Tuning a minibinder for ribonuclease P protein component 2

The starting design is a 63-residue minibinder that rests its first and third helices against ribonuclease P protein component 2 from a Candidatus Bathyarchaeota archaeon. All structures and outcomes here are computed predictions, and none has been confirmed by experiment.

Target sequence: MVKLFRQRYLMFKVVCGKTLSKTEVWKAIVESFRMLLGVLGLSQANLTLIEYDEKKQVGVLRCSHKFLDAVRASLTFINQINNEKANVYSLRVSGTLKTLHEFKAKIAEKL

Starting binder sequence: DFEKYYEAIKSLIKFLSKLIKKVKNKGKRKRLEKIYKELKKKKYNFDKKTIIKIIRIAISILA

The binder's first helix runs along a helical stretch of the target from K66 to F77. Binder A8, S11, L12 and F15 pack against it, with L12 and F15 also reaching target L36 and L37, respectively. Binder K4 forms hydrogen bonds at one end of this stretch, and binder K18 makes a salt bridge with target D69 near the other. From the third helix, binder I52, I55 and I59 cover a hydrophobic patch formed by target L36, L37 and L40. Each mutant is compared with the baseline, the best design found up to that point.

What happens with K4R/I52M, one substitution in each of these helices? The mutant ranks about the same, so neither is kept. Binder K4 hydrogen bonds to target N87 and to the backbone of T76 and I78. Arginine keeps the T76 bond, trades the others for the backbone of target V88, and lies against N87 and Y89. Binder M52 touches target M35 as well as the L36 that isoleucine covered, while binder K22 loses touch with target K66. The contacts are rearranged with no net benefit.

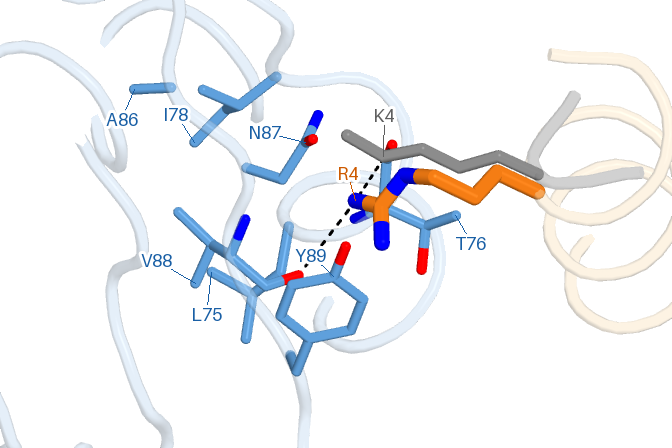
Binder K4R near target T76, I78, N87, V88 and Y89, with the old side chain in gray, the new one in orange and target residues in blue. Each close-up shows one of several predicted models, with close polar atoms joined by dashes; the discussion ignores those that don't recur across predictions.

How does S11L, in the binder's first helix, fare? It is predicted to improve binding and becomes the baseline. The small, polar serine touches only target A73, whereas leucine spans both A73 and R72. Arginine has a hydrocarbon stem beneath its charged tip, and covering that stem along with the alanine is a likely source of the gain.

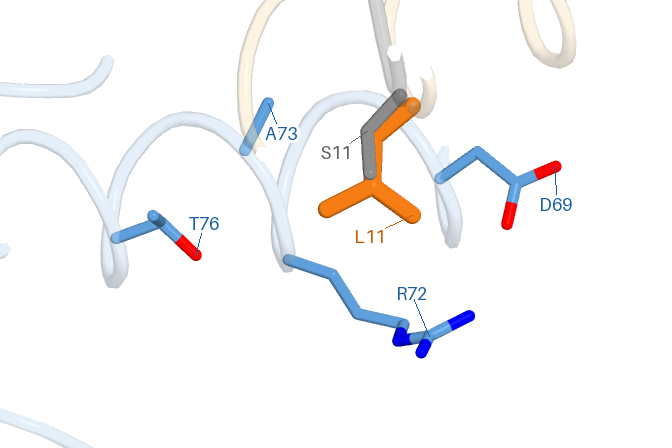
Binder S11L beside target D69, R72, A73 and T76.

What about F15M/I52F, which removes an aromatic ring from the first helix and adds one to the third? The modelled interaction gets weaker, and the pair is dropped. Binder F15 lies against target L37, K66, F67 and A70, but methionine retains only A70. Binder F52 extends from target L36 to M35 and F77. Elsewhere, binder L12 picks up target A70 and binder R56 loses its hydrogen bond to the backbone of target R34. Losing the broad ring at position 15 is a plausible cause, though the two substitutions cannot be separated.

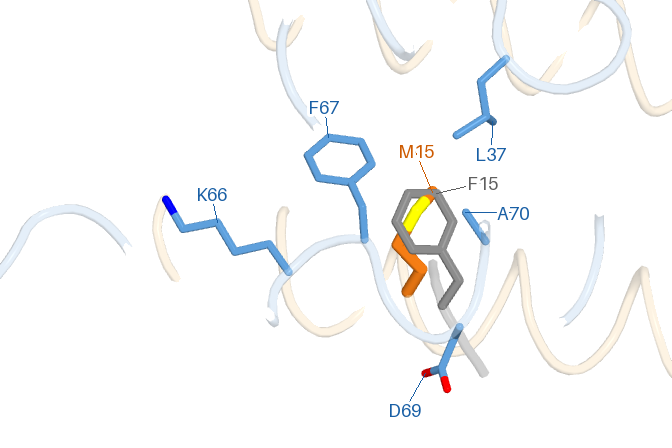
Binder F15M among target L37, K66, F67, D69 and A70.

What does L12D do in the first helix? It is predicted to be severely damaging and is discarded. Binder L12 nestles among target L36, A73 and F77, all nonpolar, and with aspartate the binder can no longer be placed reliably on the target. A carboxylate here would probably have to give up its water without finding a compensating partner.

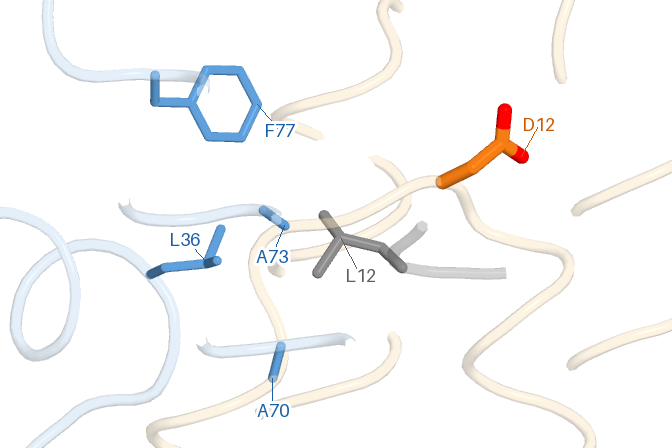
Binder L12D, with the mutant overlaid on the earlier pose, near target L36, A70, A73 and F77.

How does L11I, an exchange of one isomer for another, compare? It ranks lower, so leucine stays. Isoleucine still meets target A73, but touches D69 in place of R72. It branches closer to the backbone than leucine does, which may steer its bulk away from the arginine stem and toward a less suitable acidic neighbor. Shape evidently counts here as well as hydrophobicity.

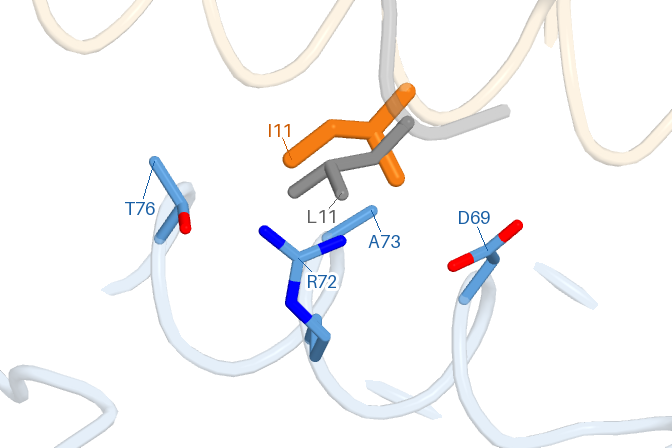
Binder L11I beside target D69, R72, A73 and T76.

What follows when K18S/K48M replaces a lysine in each helix? The pair is predicted to be tolerated, without a gain, and is not carried forward. Binder S18 gives up the salt bridge to target D69 and only grazes K66, while binder M48 rests on target F77 as the lysine did. Meanwhile, binder K14 forms a salt bridge with D69, and binder R56 gains a hydrogen bond to the backbone of target L36. One lysine standing in for another may explain why the lost bridge costs nothing overall.

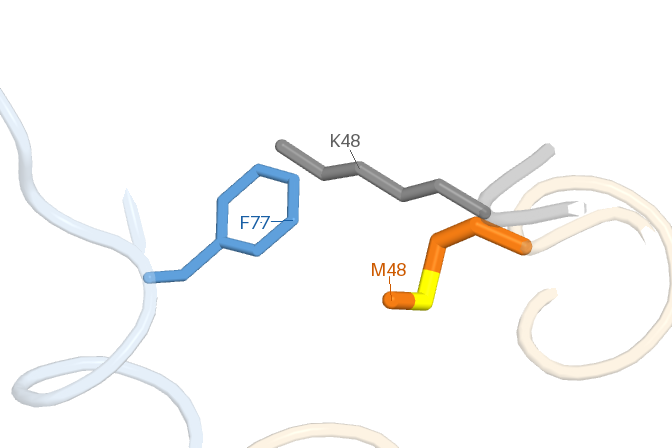
Binder K48M next to target F77.

Where does L11V/K48Q place against the baseline? It ranks far worse and is set aside. Like isoleucine, valine at binder position 11 touches target D69 and A73 and misses R72. Binder Q48 hardly reaches target F77, and binder K14 and K22 lose their packing on target D69 and K66, respectively. The result fits a penalty for early branching at position 11, but the glutamine may share the blame.

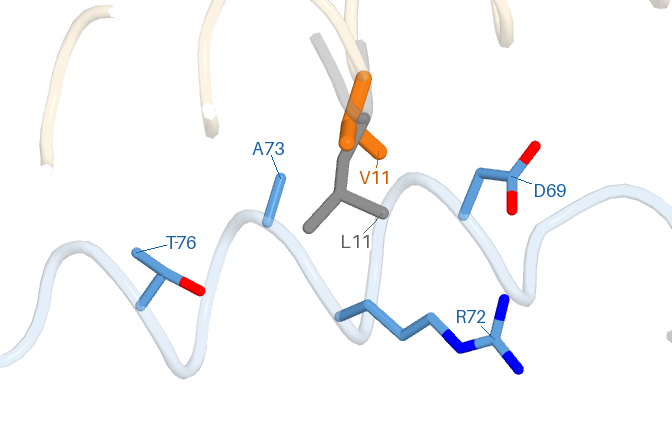
Binder L11V beside target D69, R72, A73 and T76.

What is the effect of A8G, which takes a methyl group off the first helix? The modelled interaction gets stronger, and this mutant becomes the baseline, with L11 retained. Binder A8 packs against target T76 and F77, while glycine only brushes these residues and A73. Binder K14 gains a salt bridge to target D69, and binder R56 a hydrogen bond to the backbone of target L36. Glycine usually destabilizes a helix, so the gain suggests a tight spot where removing the side chain lets the surrounding interface settle.

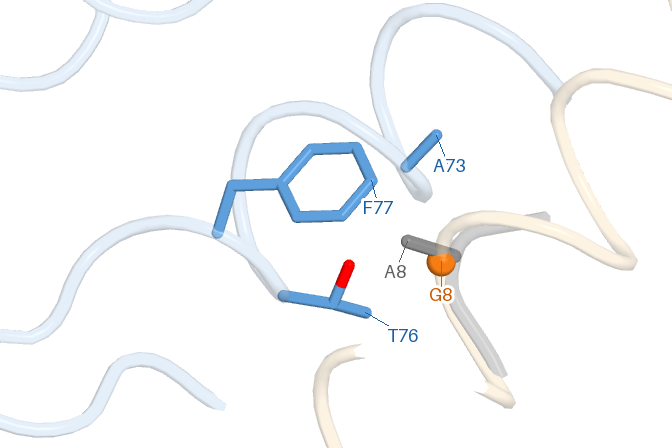
Binder A8G facing target A73, T76 and F77.

What does K48M do on its own? The ranking is essentially unchanged, and the baseline keeps its lysine. Both side chains lie against target F77 from the binder's third helix. Their long, flexible stems probably offer the ring a similar surface, with the charge mattering little.

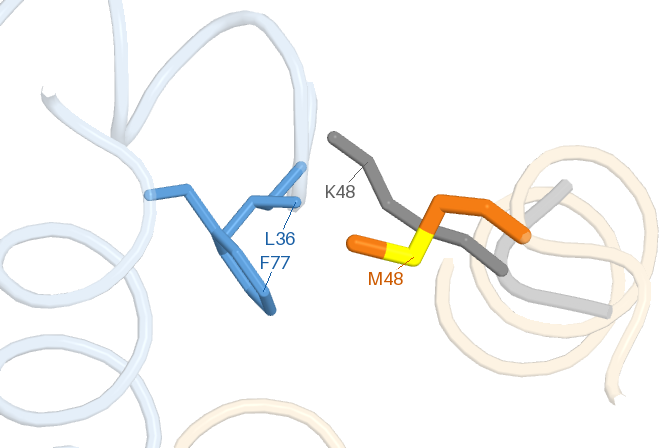
Binder K48M near target L36 and F77.

How does K14R, a swap of one positive side chain for another, turn out? It is predicted to be tolerated but brings no advantage, so it is not adopted. Binder K14 both packs on target D69 and forms a salt bridge with it. Arginine keeps the bridge but brings its charge close to target R72, so this part of the first helix faces both attraction and repulsion.

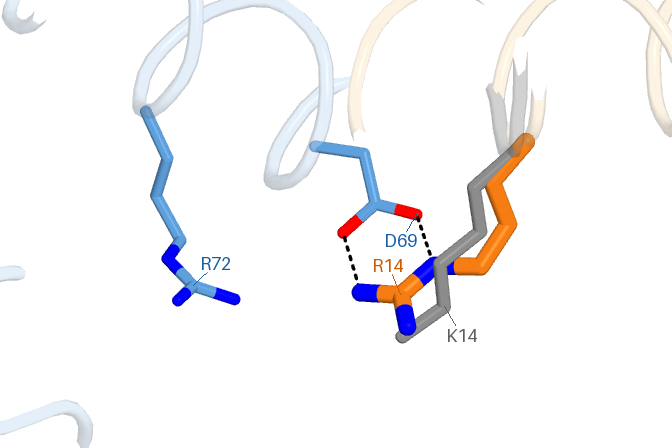
Binder K14R with target D69 and R72.

What comes of I59P/L62I, near the end of the third helix? The pair is predicted to be advantageous, and both substitutions join the baseline. Binder P59 keeps isoleucine's packing on target L37, L40 and G41 and adds a backbone hydrogen bond to Q44. Binder L62 has no lasting contact with the target, but I62 settles against Q44 and F67.

The effects reach further. Binder F15 adds contacts with target K66 and D69, and binder K22 hydrogen bonds to target H65 and escapes the nearby positive charge of K66. On the other hand, binder K14 loses its salt bridge and binder I52 leaves target L36. Proline interrupts helical hydrogen bonding and may reshape the helix tip so that position 62 can engage, but neither substitution can be credited alone.

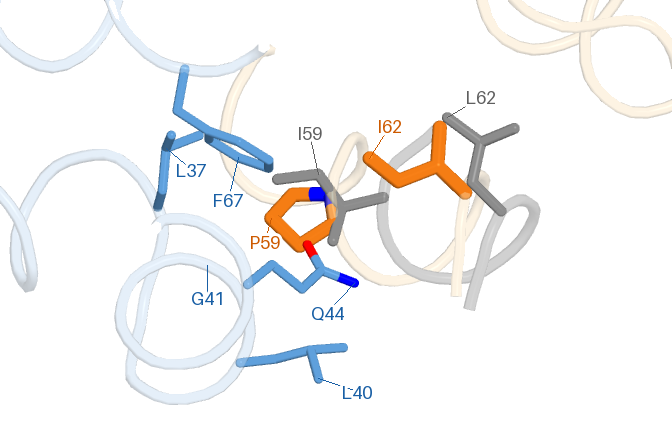
Binder I59P/L62I against target L37, L40, G41, Q44 and F67.

What changes with Y5F, near the start of the first helix? The modelled interaction holds steady, and tyrosine stays. Either ring packs on target F77, which suggests that the tyrosine hydroxyl contributes little.

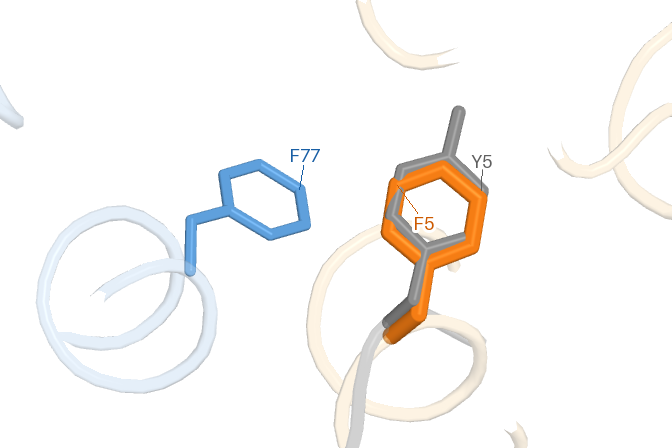
Binder Y5F next to target F77.

What does L11D bring, with its negative charge facing target R72 and D69? It is predicted to impair binding sharply and is not kept. Aspartate forms a salt bridge with R72 and still touches target A73, but it also sits close to the negative D69. Binder F15, K22 and I55 lose their contacts with target K66, H65 and L37, respectively. The new ion pair apparently cannot pay for the repulsion and the loss of leucine's nonpolar surface.

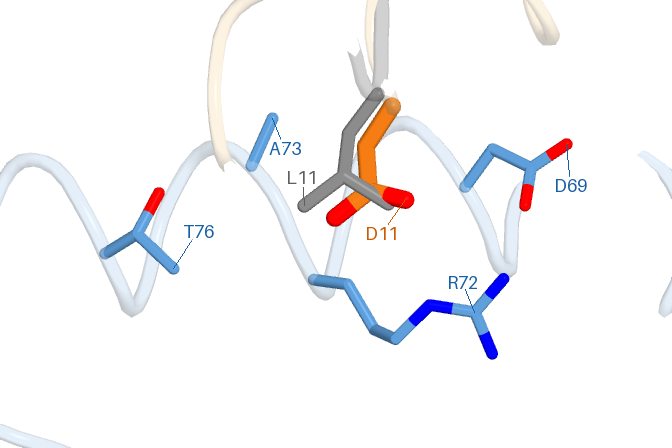
Binder L11D beside target D69, R72, A73 and T76.

How does I62F, a larger side chain at the tip of the third helix, perform? It ranks much lower, and isoleucine remains. Phenylalanine keeps target Q44 and F67, adds L37, L40 and G41, and makes a backbone hydrogen bond to Q44. Binder I51 and P59 also gain contacts, with target F77 and G38, respectively, while binder F15 loses target K66 and D69. The ring may disturb the seating of the first helix, but the contacts do not clearly account for so large a drop. A residue can touch more of the target and still leave the design ranked lower.

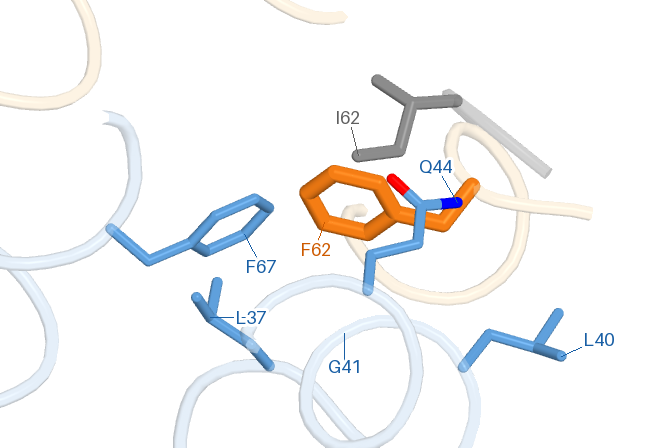
Binder I62F, with the old binder overlaid on the new pose, near target L37, L40, G41, Q44 and F67.

What happens when G8Y puts a ring on the first helix? The mutant ranks far worse and is discarded. Binder G8 skims target A73, T76 and F77, whereas the tyrosine mutant yields no dependable binding arrangement. Since glycine also ranks above alanine, the simplest inference is that there is very little room here.

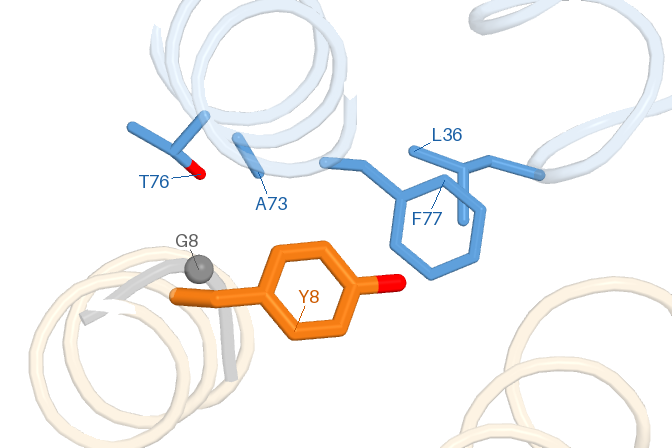
Binder G8Y with target L36, A73, T76 and F77.

How does the polar substitution I62N compare? The modelled interaction gets much weaker, so it is dropped. Asparagine leaves target Q44 and F67 to touch L40 and hydrogen bond to the backbone of L37, and the binder shifts on the target. Binder Y5 gains a hydrogen bond to target N79 and binder I55 meets target M35, but binder F15 again loses target K66 and D69. Together with the phenylalanine result, this suggests that position 62 suits a nonpolar side chain of moderate size.

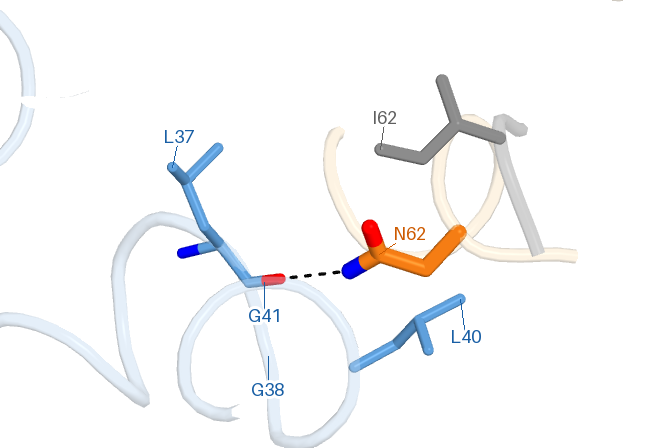
Binder I62N, with the old binder overlaid on the new pose, near target L37, G38, L40 and G41.

What does K14R do now that the baseline carries P59 and I62? It again ranks about the same and is not adopted. Here binder K14 packs on target D69 without a salt bridge and lies near the positive target R72. Arginine restores the bridge, and binder L11 gains a contact with D69, but the closeness to R72 persists and may limit any benefit.

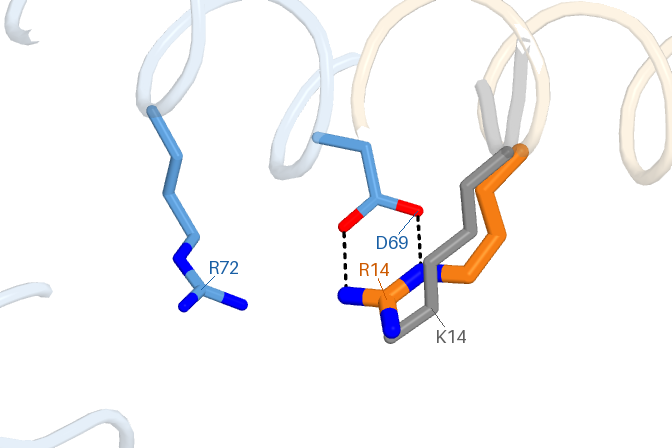
Binder K14R with target D69 and R72.

And what of K14H at the same position? It is predicted to be tolerated, with no gain, and lysine stays. The shorter, mostly neutral histidine scarcely reaches target D69 and avoids the charge conflict with R72. With lysine, arginine and histidine ranking alike, binder position 14 seems to contribute little on balance.

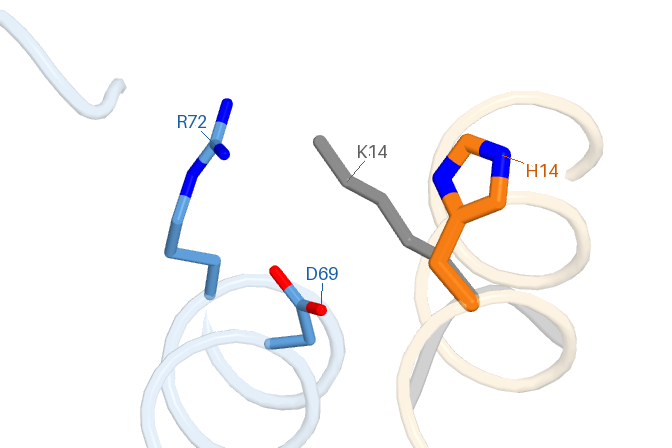
Binder K14H with target D69 and R72.

The best design overall carries A8G/S11L/I59P/L62I. It ranks far better than the starting design, and its interface is predicted with confidence.

Final binder sequence: DFEKYYEGIKLLIKFLSKLIKKVKNKGKRKRLEKIYKELKKKKYNFDKKTIIKIIRIAPSIIA

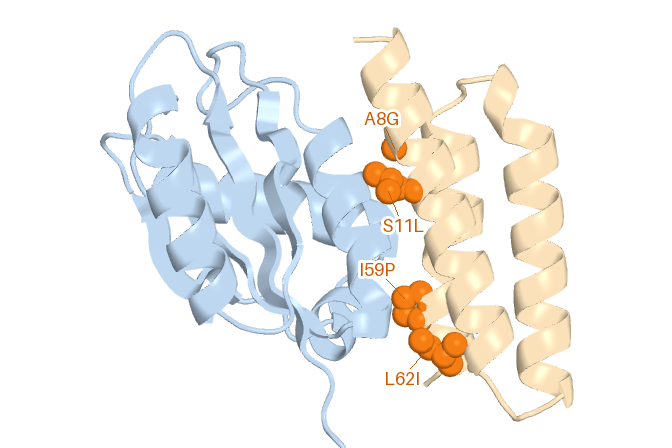
The whole final complex, with the target in pale blue, the binder in pale orange and the side chains that differ from the start as orange spheres.

The predictions favor a binder that covers this target's nonpolar surface with closely fitted side chains. On the first helix, that means glycine at position 8 opposite target T76 and F77, leucine at 11 across target R72 and A73, and a hydrophobic residue such as leucine at 12 among target L36, A73 and F77. Phenylalanine at 15, spanning target L37, F67 and A70, also looks worth keeping. On the third helix, they favor proline at 59 together with isoleucine at 62, covering target L37, L40, G41, Q44 and F67.

Binder positions 5, 14 and 48 accept the alternatives tried singly, and 4, 18 and 52 appear flexible, though they were changed only in pairs. The predictions argue against bulk at position 8, early branching at 11, aspartate at 11 or 12, and either phenylalanine or asparagine at 62. Salt bridges to target D69 or R72 bring no consistent gain, so the fit of the nonpolar core should come first.